Q: What is the target?

A: A CENP-V/GFA domain-containing protein from unclassified Acidobacteriota, possibly just one domain of it: MTVSKQTRHEGSCLCGCVRFRVEGPVGNMSSCHCTDCRKNSGAAFVTYVEAPKRAFAYVKGADLIQTHRAESGTTRAFCRTCGSTLACYVDSDDLIEIAAATLDTPIDLRPEYHIYVRSKVPWFDIQDGKPQHRTTSSAGS

Q: And the site?

A: A surface of strands, helices and loops, mixing charged side chains with exposed tyrosines. All structures and binding outcomes here are computational estimates, and none has been measured.

Q: The starting binder is this nanobody, numbered sequentially: EVQLVESGGGLVQAGGSLRLSCVASGITISNAYLAWYRQPPGNERDWVATIDGDGTLYADSVKGRFTVSRDNAKNTLYLQMNSLEPEDTATYYCWDLFRNIWGQGTLVTVSS

In silico complex, binder last:
């Protein structure tokens, strides 16, 4: 699993009122095509990086964070002022998935694979040559 | 149901100390990602400190003066505040970061 070289990462929502920080590296960069990600973002897919939950903190605007728990069990945290979704996670895991495009710190990572390609929109073609998994990378597609 | 209840706030003179408590119910604090935040009058809630397993992260404004600890047997998170300054006047909140559950807060007033 490729991890970033930076020892601290910062990010923010569209309006700038929520700011977060990750102490240490981020990694396992991937693009998710699942229906929940598409409906939440309005985009063909969402690209994430991972970090330990213990490394993550909201440093400004924590009281502007709202959450939505999908039927799948995934919780998405977003700024209630501007609607930006910053991260998603499940209760049973010690990892947080950060929407990679909300990072302000430059990172030296590239998306390594696509997940939930069975739910990919028909009008977008994946042409980056990266592995495509029907569901998750651990399920072997 | 998860609840967080802060206590220990009050009026203290500059240079003094207070210890805040956050008692959790419905969760086990050793399995939770808890943090202290504070809201000065008329301002946003600012991050103070986060506990992460064996260590803590502190905001620069409180480093060396504030210490977070926990007592797993009492299911309680503590904030020890030393060398208090008038700028530390705020309502202090305990937050379960990933469940997005706030306590009701406890007011700390630091007089000059």
């Amino acid at each position: 699993m490729t991890v970033s070289k930076q020892t601290r990462h910062e990010g923010s929502c569209l309006c700038g009122c929520v700011r977060f920080r990750v102490e240490g590296p981020v990694g396992n960069m991937s693009s998710c095509h699942c229906t929940d990600c598409r409906k939440n973002s309005g985009a063909a897919f969402v690209t994430y990086v991972e970090a330990p939950k213990r490394a993550f903190a909201y440093v400004k605007g924590a009281d502007l964070i709202q959450t939505h728990r999908a039927e799948s069990g995934t919780t998405r945290a977003f700024c209630r002022t501007c609607g930006s979704t910053l991260a998603c996670y499940v209760d049973s895991d010690d990892l947080i998935e950060i929407a990679a495009a909300t990072l302000d710190t430059p990172i030296d990572l590239r998306p390594e694979y696509h997940i939930y390609v069975r739910s990919k929109v028909p009008w977008f073609d994946i042409q980056d040559g990266k592995p495509q998994h029907r569901t998750t990378s651990s399920a072997g597609s | 149901e998860v609840q967080l209840v802060e206590s220990g706030g009050g009026l203290v003179q500059a240079g003094g100390s207070l210890r805040l408590s956050c008692v959790a119910s419905g969760i086990t604090i050793s399995n939770a990602y808890l943090a202290w935040y504070r809201q000065p009058p008329g301002n946003e809630r600012d991050w103070v400190a986060t506990i992460d397993g064996d260590g803590t992260l502190y905001a620069d404004s409180v480093k060396g003066r504030f210490t977070v600890s926990r007592d797993n047997a009492k299911n309680t998170l503590y904030l020890q505040m030393n060398s208090l300054e008038p700028e530390d006047t705020a309502t202090y909140y305990c937050w379960d970061l990933f469940r997005n559950i706030w306590g009701q807060g406890t007011l700390v007033t630091v007089s000059s």

In its CDR3, Phe98 packs against the target's Lys53, Phe56, Tyr89 and Ile96. Does leucine in place of Phe98 weaken or strengthen binding?

A: It strengthens predicted binding, giving the new working design. Leu98 touches the target's Lys53, Tyr89 and Asp91, and the backbone hydrogen bond to Tyr89 passes to binder Leu97. The smaller side chain may let the loop settle better.

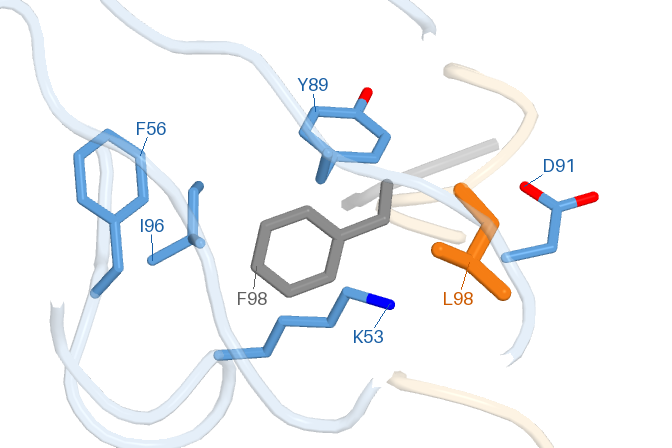
Leucine in place of Phe98 near target Lys53, Tyr89 and Asp91, with the old side chain gray, the new orange and target residues blue. Throughout, dashed lines are the polar contacts of just the one model drawn; the text goes by what most predictions agree on, which may be fewer bonds.

Q: Tyr33, in CDR1, touches the target's Lys53 and hydrogen-bonds to its Asp94. Is the mutant with glycine in place of Tyr33 a stronger binder?

A: No, it is predicted to be far weaker, with no reliable placement on the target. Losing the ring probably removes important packing.

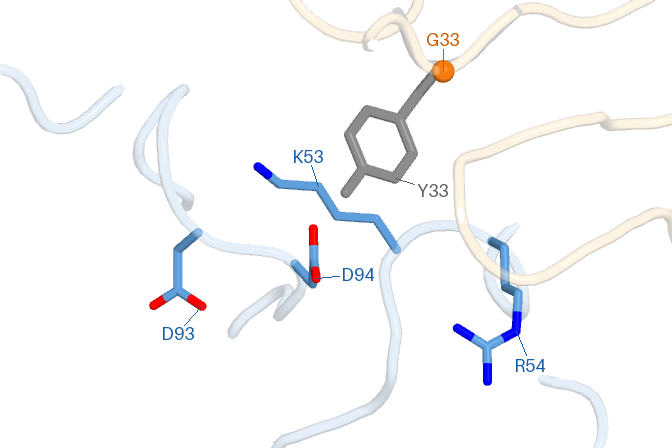
Glycine in place of Tyr33, overlaid on the earlier pose near target Lys53 and Asp94.

Q: CDR3's Trp95 rests on the target's Tyr58. Does glutamine in place of Trp95, with asparagine in place of Tyr33, leave affinity intact?

A: No, predicted affinity drops sharply. Asn33 bonds to the target's Lys53 backbone, but Gln95 finds no lasting contact. Either lost ring could be responsible.

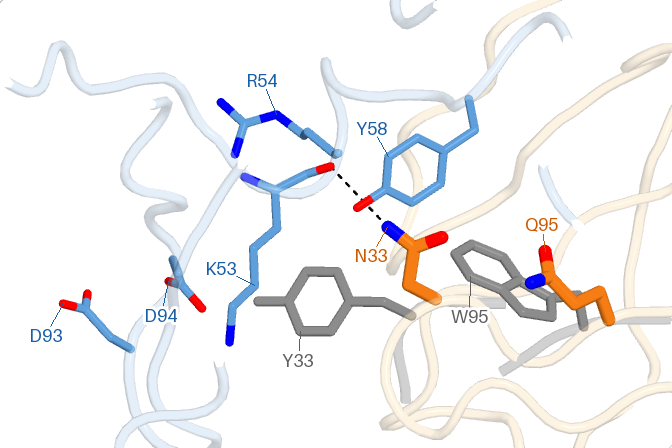
Asparagine at 33 and glutamine at 95, near target Lys53 and Tyr58.

Q: CDR2's Asp54 has no stable contact, while Leu97 packs against the target's Tyr89. Do glycine in place of Asp54 and glutamine in place of Leu97 give the target a stronger partner?

A: Yes, the prediction is stronger, and both are carried forward. Gly54's backbone bonds to target Asp94, Gln97 keeps the backbone bond to Tyr89, and binder Tyr33 now reaches Tyr89 too. CDR2 may sit more comfortably, though neither mutation is isolated.

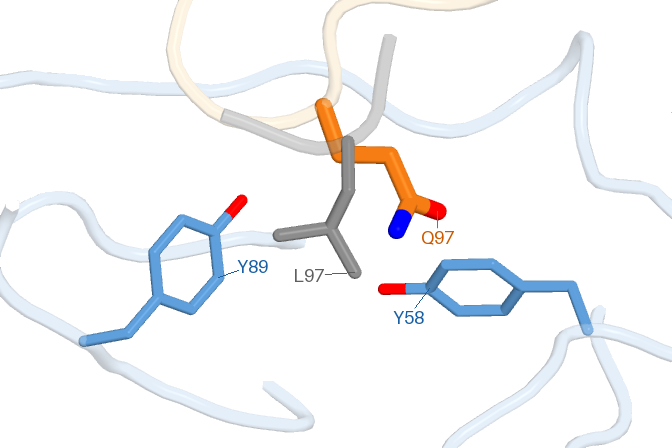
Glutamine in place of Leu97, near target Tyr58 and Tyr89.

Q: Tyr33 now bonds to the target's Lys53 backbone, and CDR2's Asp52 forms a salt bridge with its Arg54. True or false: phenylalanine in place of Tyr33, with glutamate in place of Asp52, binds less tightly.

A: False; modelled binding is roughly equal, so the working design stays. Both still pack on target Lys53 but lose their polar bonds. A new salt bridge from binder Asp60 to target Arg21 may compensate.

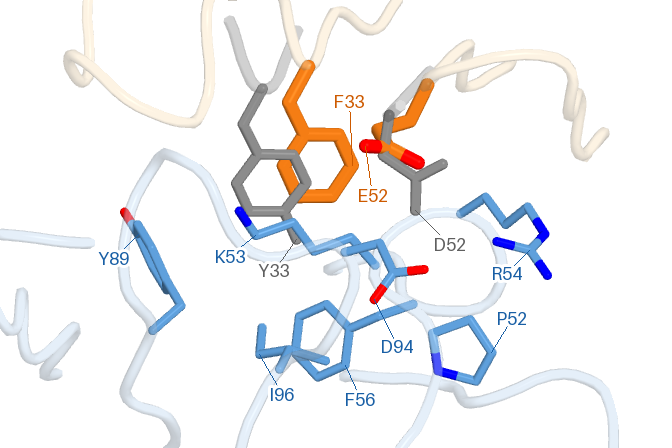
Phenylalanine at 33 and glutamate at 52, near target Lys53, Arg54 and Tyr89.

Q: Does tryptophan in place of Tyr33, which packs on the target's Lys53 and Tyr89, push affinity up or down?

A: Neither, in the prediction, so it is set aside. Trp33 keeps those contacts and adds target Ile96, but binder Tyr37 and Asn100 lose contacts, perhaps offsetting that.

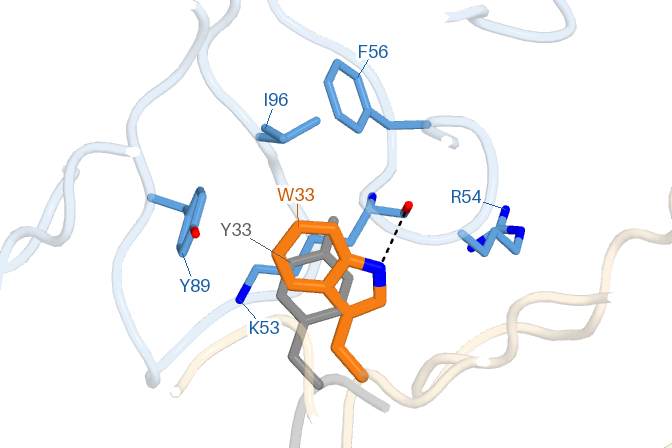
Tryptophan in place of Tyr33, near target Lys53, Tyr89 and Ile96.

Q: Leu98 lies against the target's Tyr89 and Asp91. Does glutamine in place of Leu98, together with tryptophan in place of Tyr33, weaken or strengthen binding?

A: It strengthens computed binding, and both join the working design. Gln98 keeps the packing and hydrogen-bonds to target Lys53 and Asp91. Since Trp33 alone was neutral, the gain likely comes from the amide, which can both donate and accept hydrogen bonds between opposite charges.

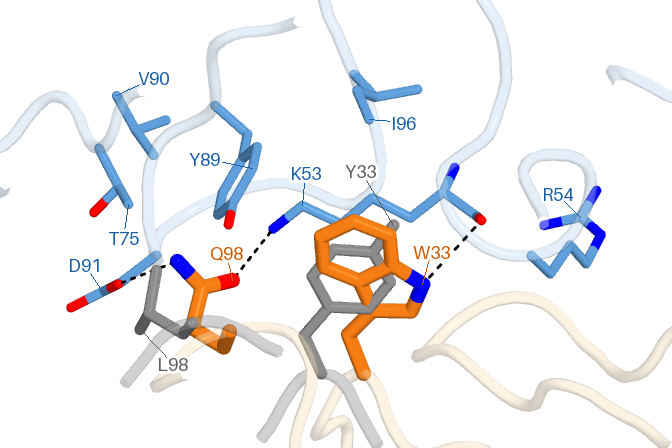
Tryptophan at 33 and glutamine at 98, near target Lys53, Tyr89 and Asp91.

Q: The backbone of CDR2's Gly53 bonds to the target's Asp94. Is the mutant with lysine in place of Gly53 a stronger binder?

A: No, it is expected to bind about as well and is not kept. The lysine makes no persistent contact, so the lost bond seems dispensable.

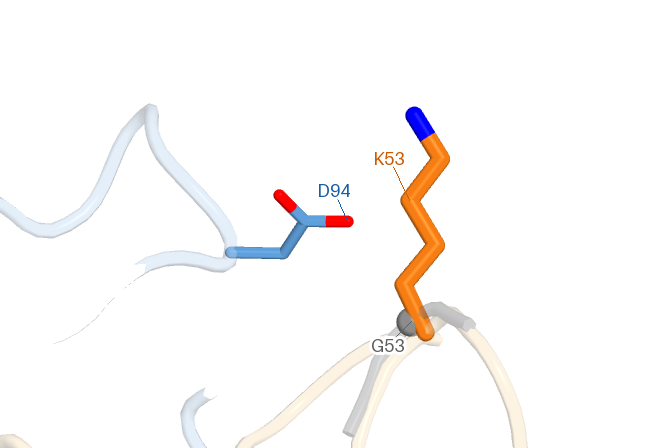
Lysine in place of Gly53, near target Asp94.

Q: CDR2's Leu57 packs against the target's Arg54 and Ala55. Does aspartate in place of Leu57 leave affinity intact?

A: Yes, predicted affinity holds, and the working design is unchanged. Asp57 only grazes the target, suggesting the leucine's packing contributes little.

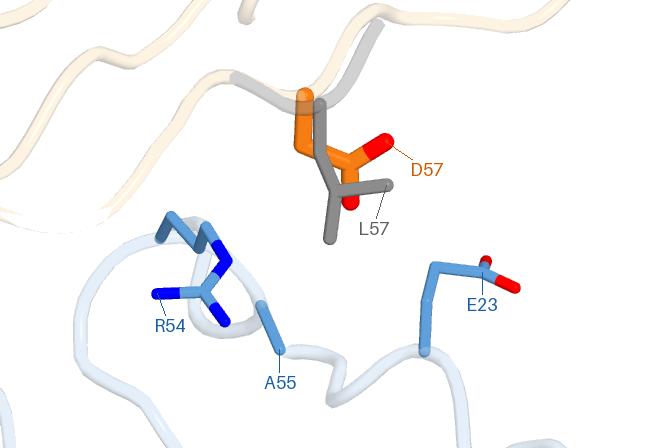
Aspartate in place of Leu57, near target Glu23, Arg54 and Ala55.

Q: Gln98 bridges the target's Lys53 and Asp91. Does arginine in place of Gln98, with lysine in place of Gly53, make a stronger partner?

A: No, a weaker one, as modelled. Arg98 loses both of those hydrogen bonds and brings positive charge near target Lys53. The lysine mutation alone was neutral, so arginine is the likely cause.

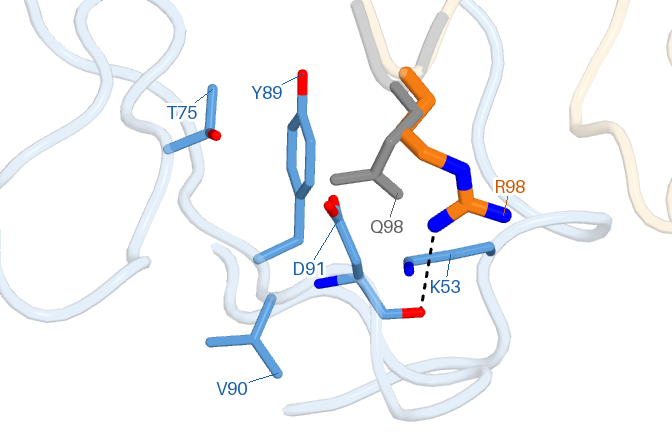
Arginine in place of Gln98, near target Lys53, Tyr89 and Asp91.

Q: CDR1's Thr28 has no regular contact with the target. True or false: asparagine in place of Thr28 binds less tightly.

A: False; predicted binding is much the same, and Thr28 stays. Asparagine makes no contact either, so the position appears to lie outside the interface.

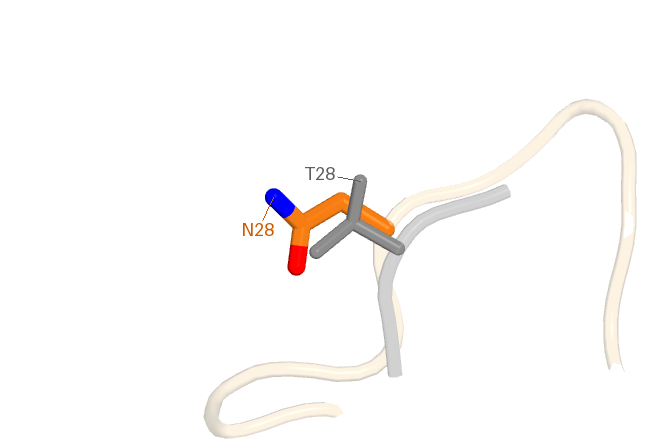
Asparagine in place of Thr28, with no target residue close enough to draw.

Q: Asp52 pairs with the target's Arg54, while CDR3's Asn100 bonds to its Ile65 backbone and touches Thr67. Do arginine in place of Asp52 and methionine in place of Asn100 push affinity up or down?

A: Far down, in the prediction, and no trustworthy pose emerges. Arginine may be repelled by target Lys53 and Arg54, and methionine lacks asparagine's hydrogen-bonding amide. Their effects cannot be separated.

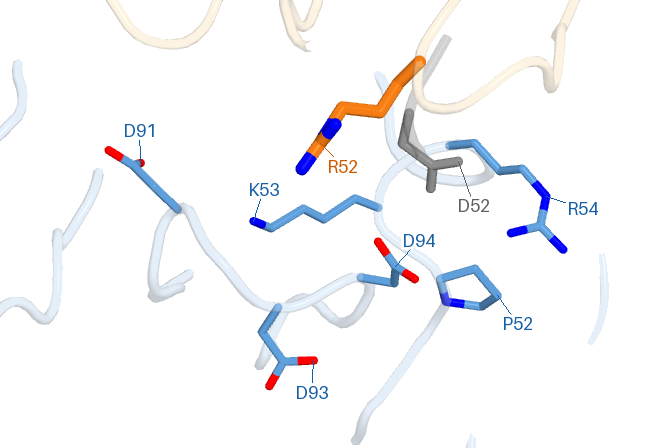
Arginine in place of Asp52, near target Lys53, Arg54 and Asp94.

Q: CDR2's Thr50 and Leu57 both touch the target's Arg54. Do lysine in place of Thr50 and isoleucine in place of Leu57 weaken or strengthen binding?

A: They greatly weaken predicted binding. Lys50 reaches target Phe56 and Ala57, Ile57 hardly makes contact, and binder Asp52 loses its salt bridge. Position 57 tolerated aspartate, so a long, positive side chain crowding Arg54 is the likelier, though unproven, cause.

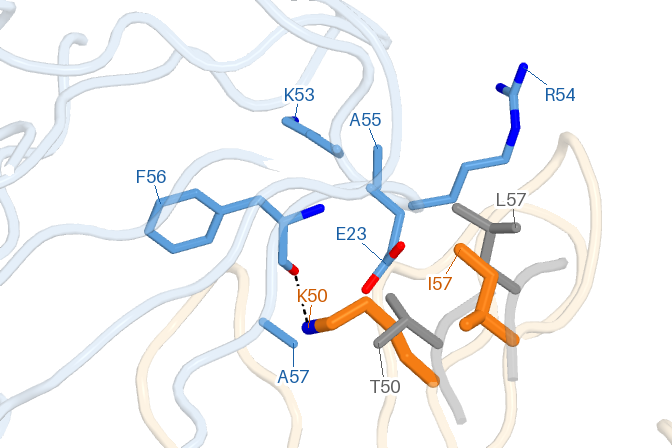
Lysine at 50 and isoleucine at 57, near target Arg54, Phe56 and Ala57.

Q: Gly53 bonds to the target's Asp94, and Gly54 now just brushes its Arg54 and Asp94. Is the mutant with serine in place of Gly53 and aspartate in place of Gly54 a stronger binder?

A: No, it is predicted to bind about as well, so the glycines remain. Ser53 bonds to Asp94. Binder Asp54 pairs with Arg54 but also sits near Asp94, so attraction and repulsion may cancel.

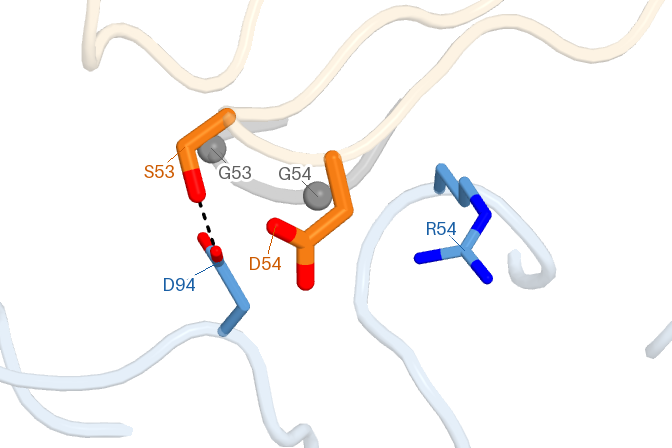
Serine at 53 and aspartate at 54, near target Arg54 and Asp94.

Q: Asp52 also lies near the target's like-charged Asp94. Do serine in place of Asp52 and asparagine in place of Gly54 leave affinity intact?

A: Yes, computed affinity is intact, though not improved. Ser52 packs on target Lys53 and Arg54, while Asn54 has no lasting contact. Relieved repulsion may balance the lost salt bridge.

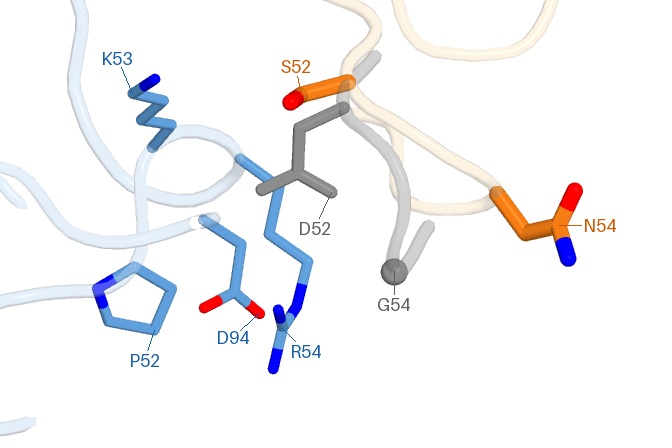
Serine at 52 and asparagine at 54, near target Lys53, Arg54 and Asp94.

Q: Which design is best overall?

A: The one carrying Trp33, Gly54, Gln97 and Gln98, predicted with a confident interface to bind far better than the start: EVQLVESGGGLVQAGGSLRLSCVASGITISNAWLAWYRQPPGNERDWVATIDGGGTLYADSVKGRFTVSRDNAKNTLYLQMNSLEPEDTATYYCWDQQRNIWGQGTLVTVSS

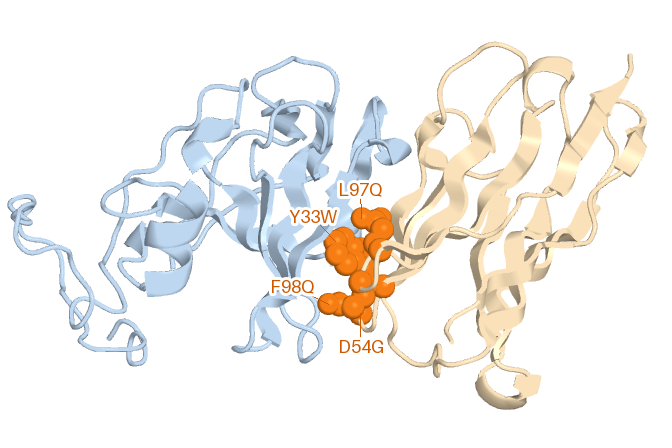
The final complex, target pale blue and binder pale orange, with side chains that differ from the start as orange spheres.

Q: What does this target want from a binder?

A: The predictions favor an aromatic ring at binder position 33, against target Lys53 and Tyr89, and a neutral amide at 98, between Lys53 and Asp91. The best design also keeps Tyr37 and Trp95 on target Tyr58, a backbone bond from position 97 to Tyr89, and Asn100 against Ile65, though none of these is tested alone. Binder positions 28, 53, 54 and 57 look tolerant, and 52 accepts acidic or small polar side chains. The predictions argue against removing the ring at 33, against arginine at 98 and, less certainly, against positive charge at 50 or 52, beside the target's Lys53 and Arg54.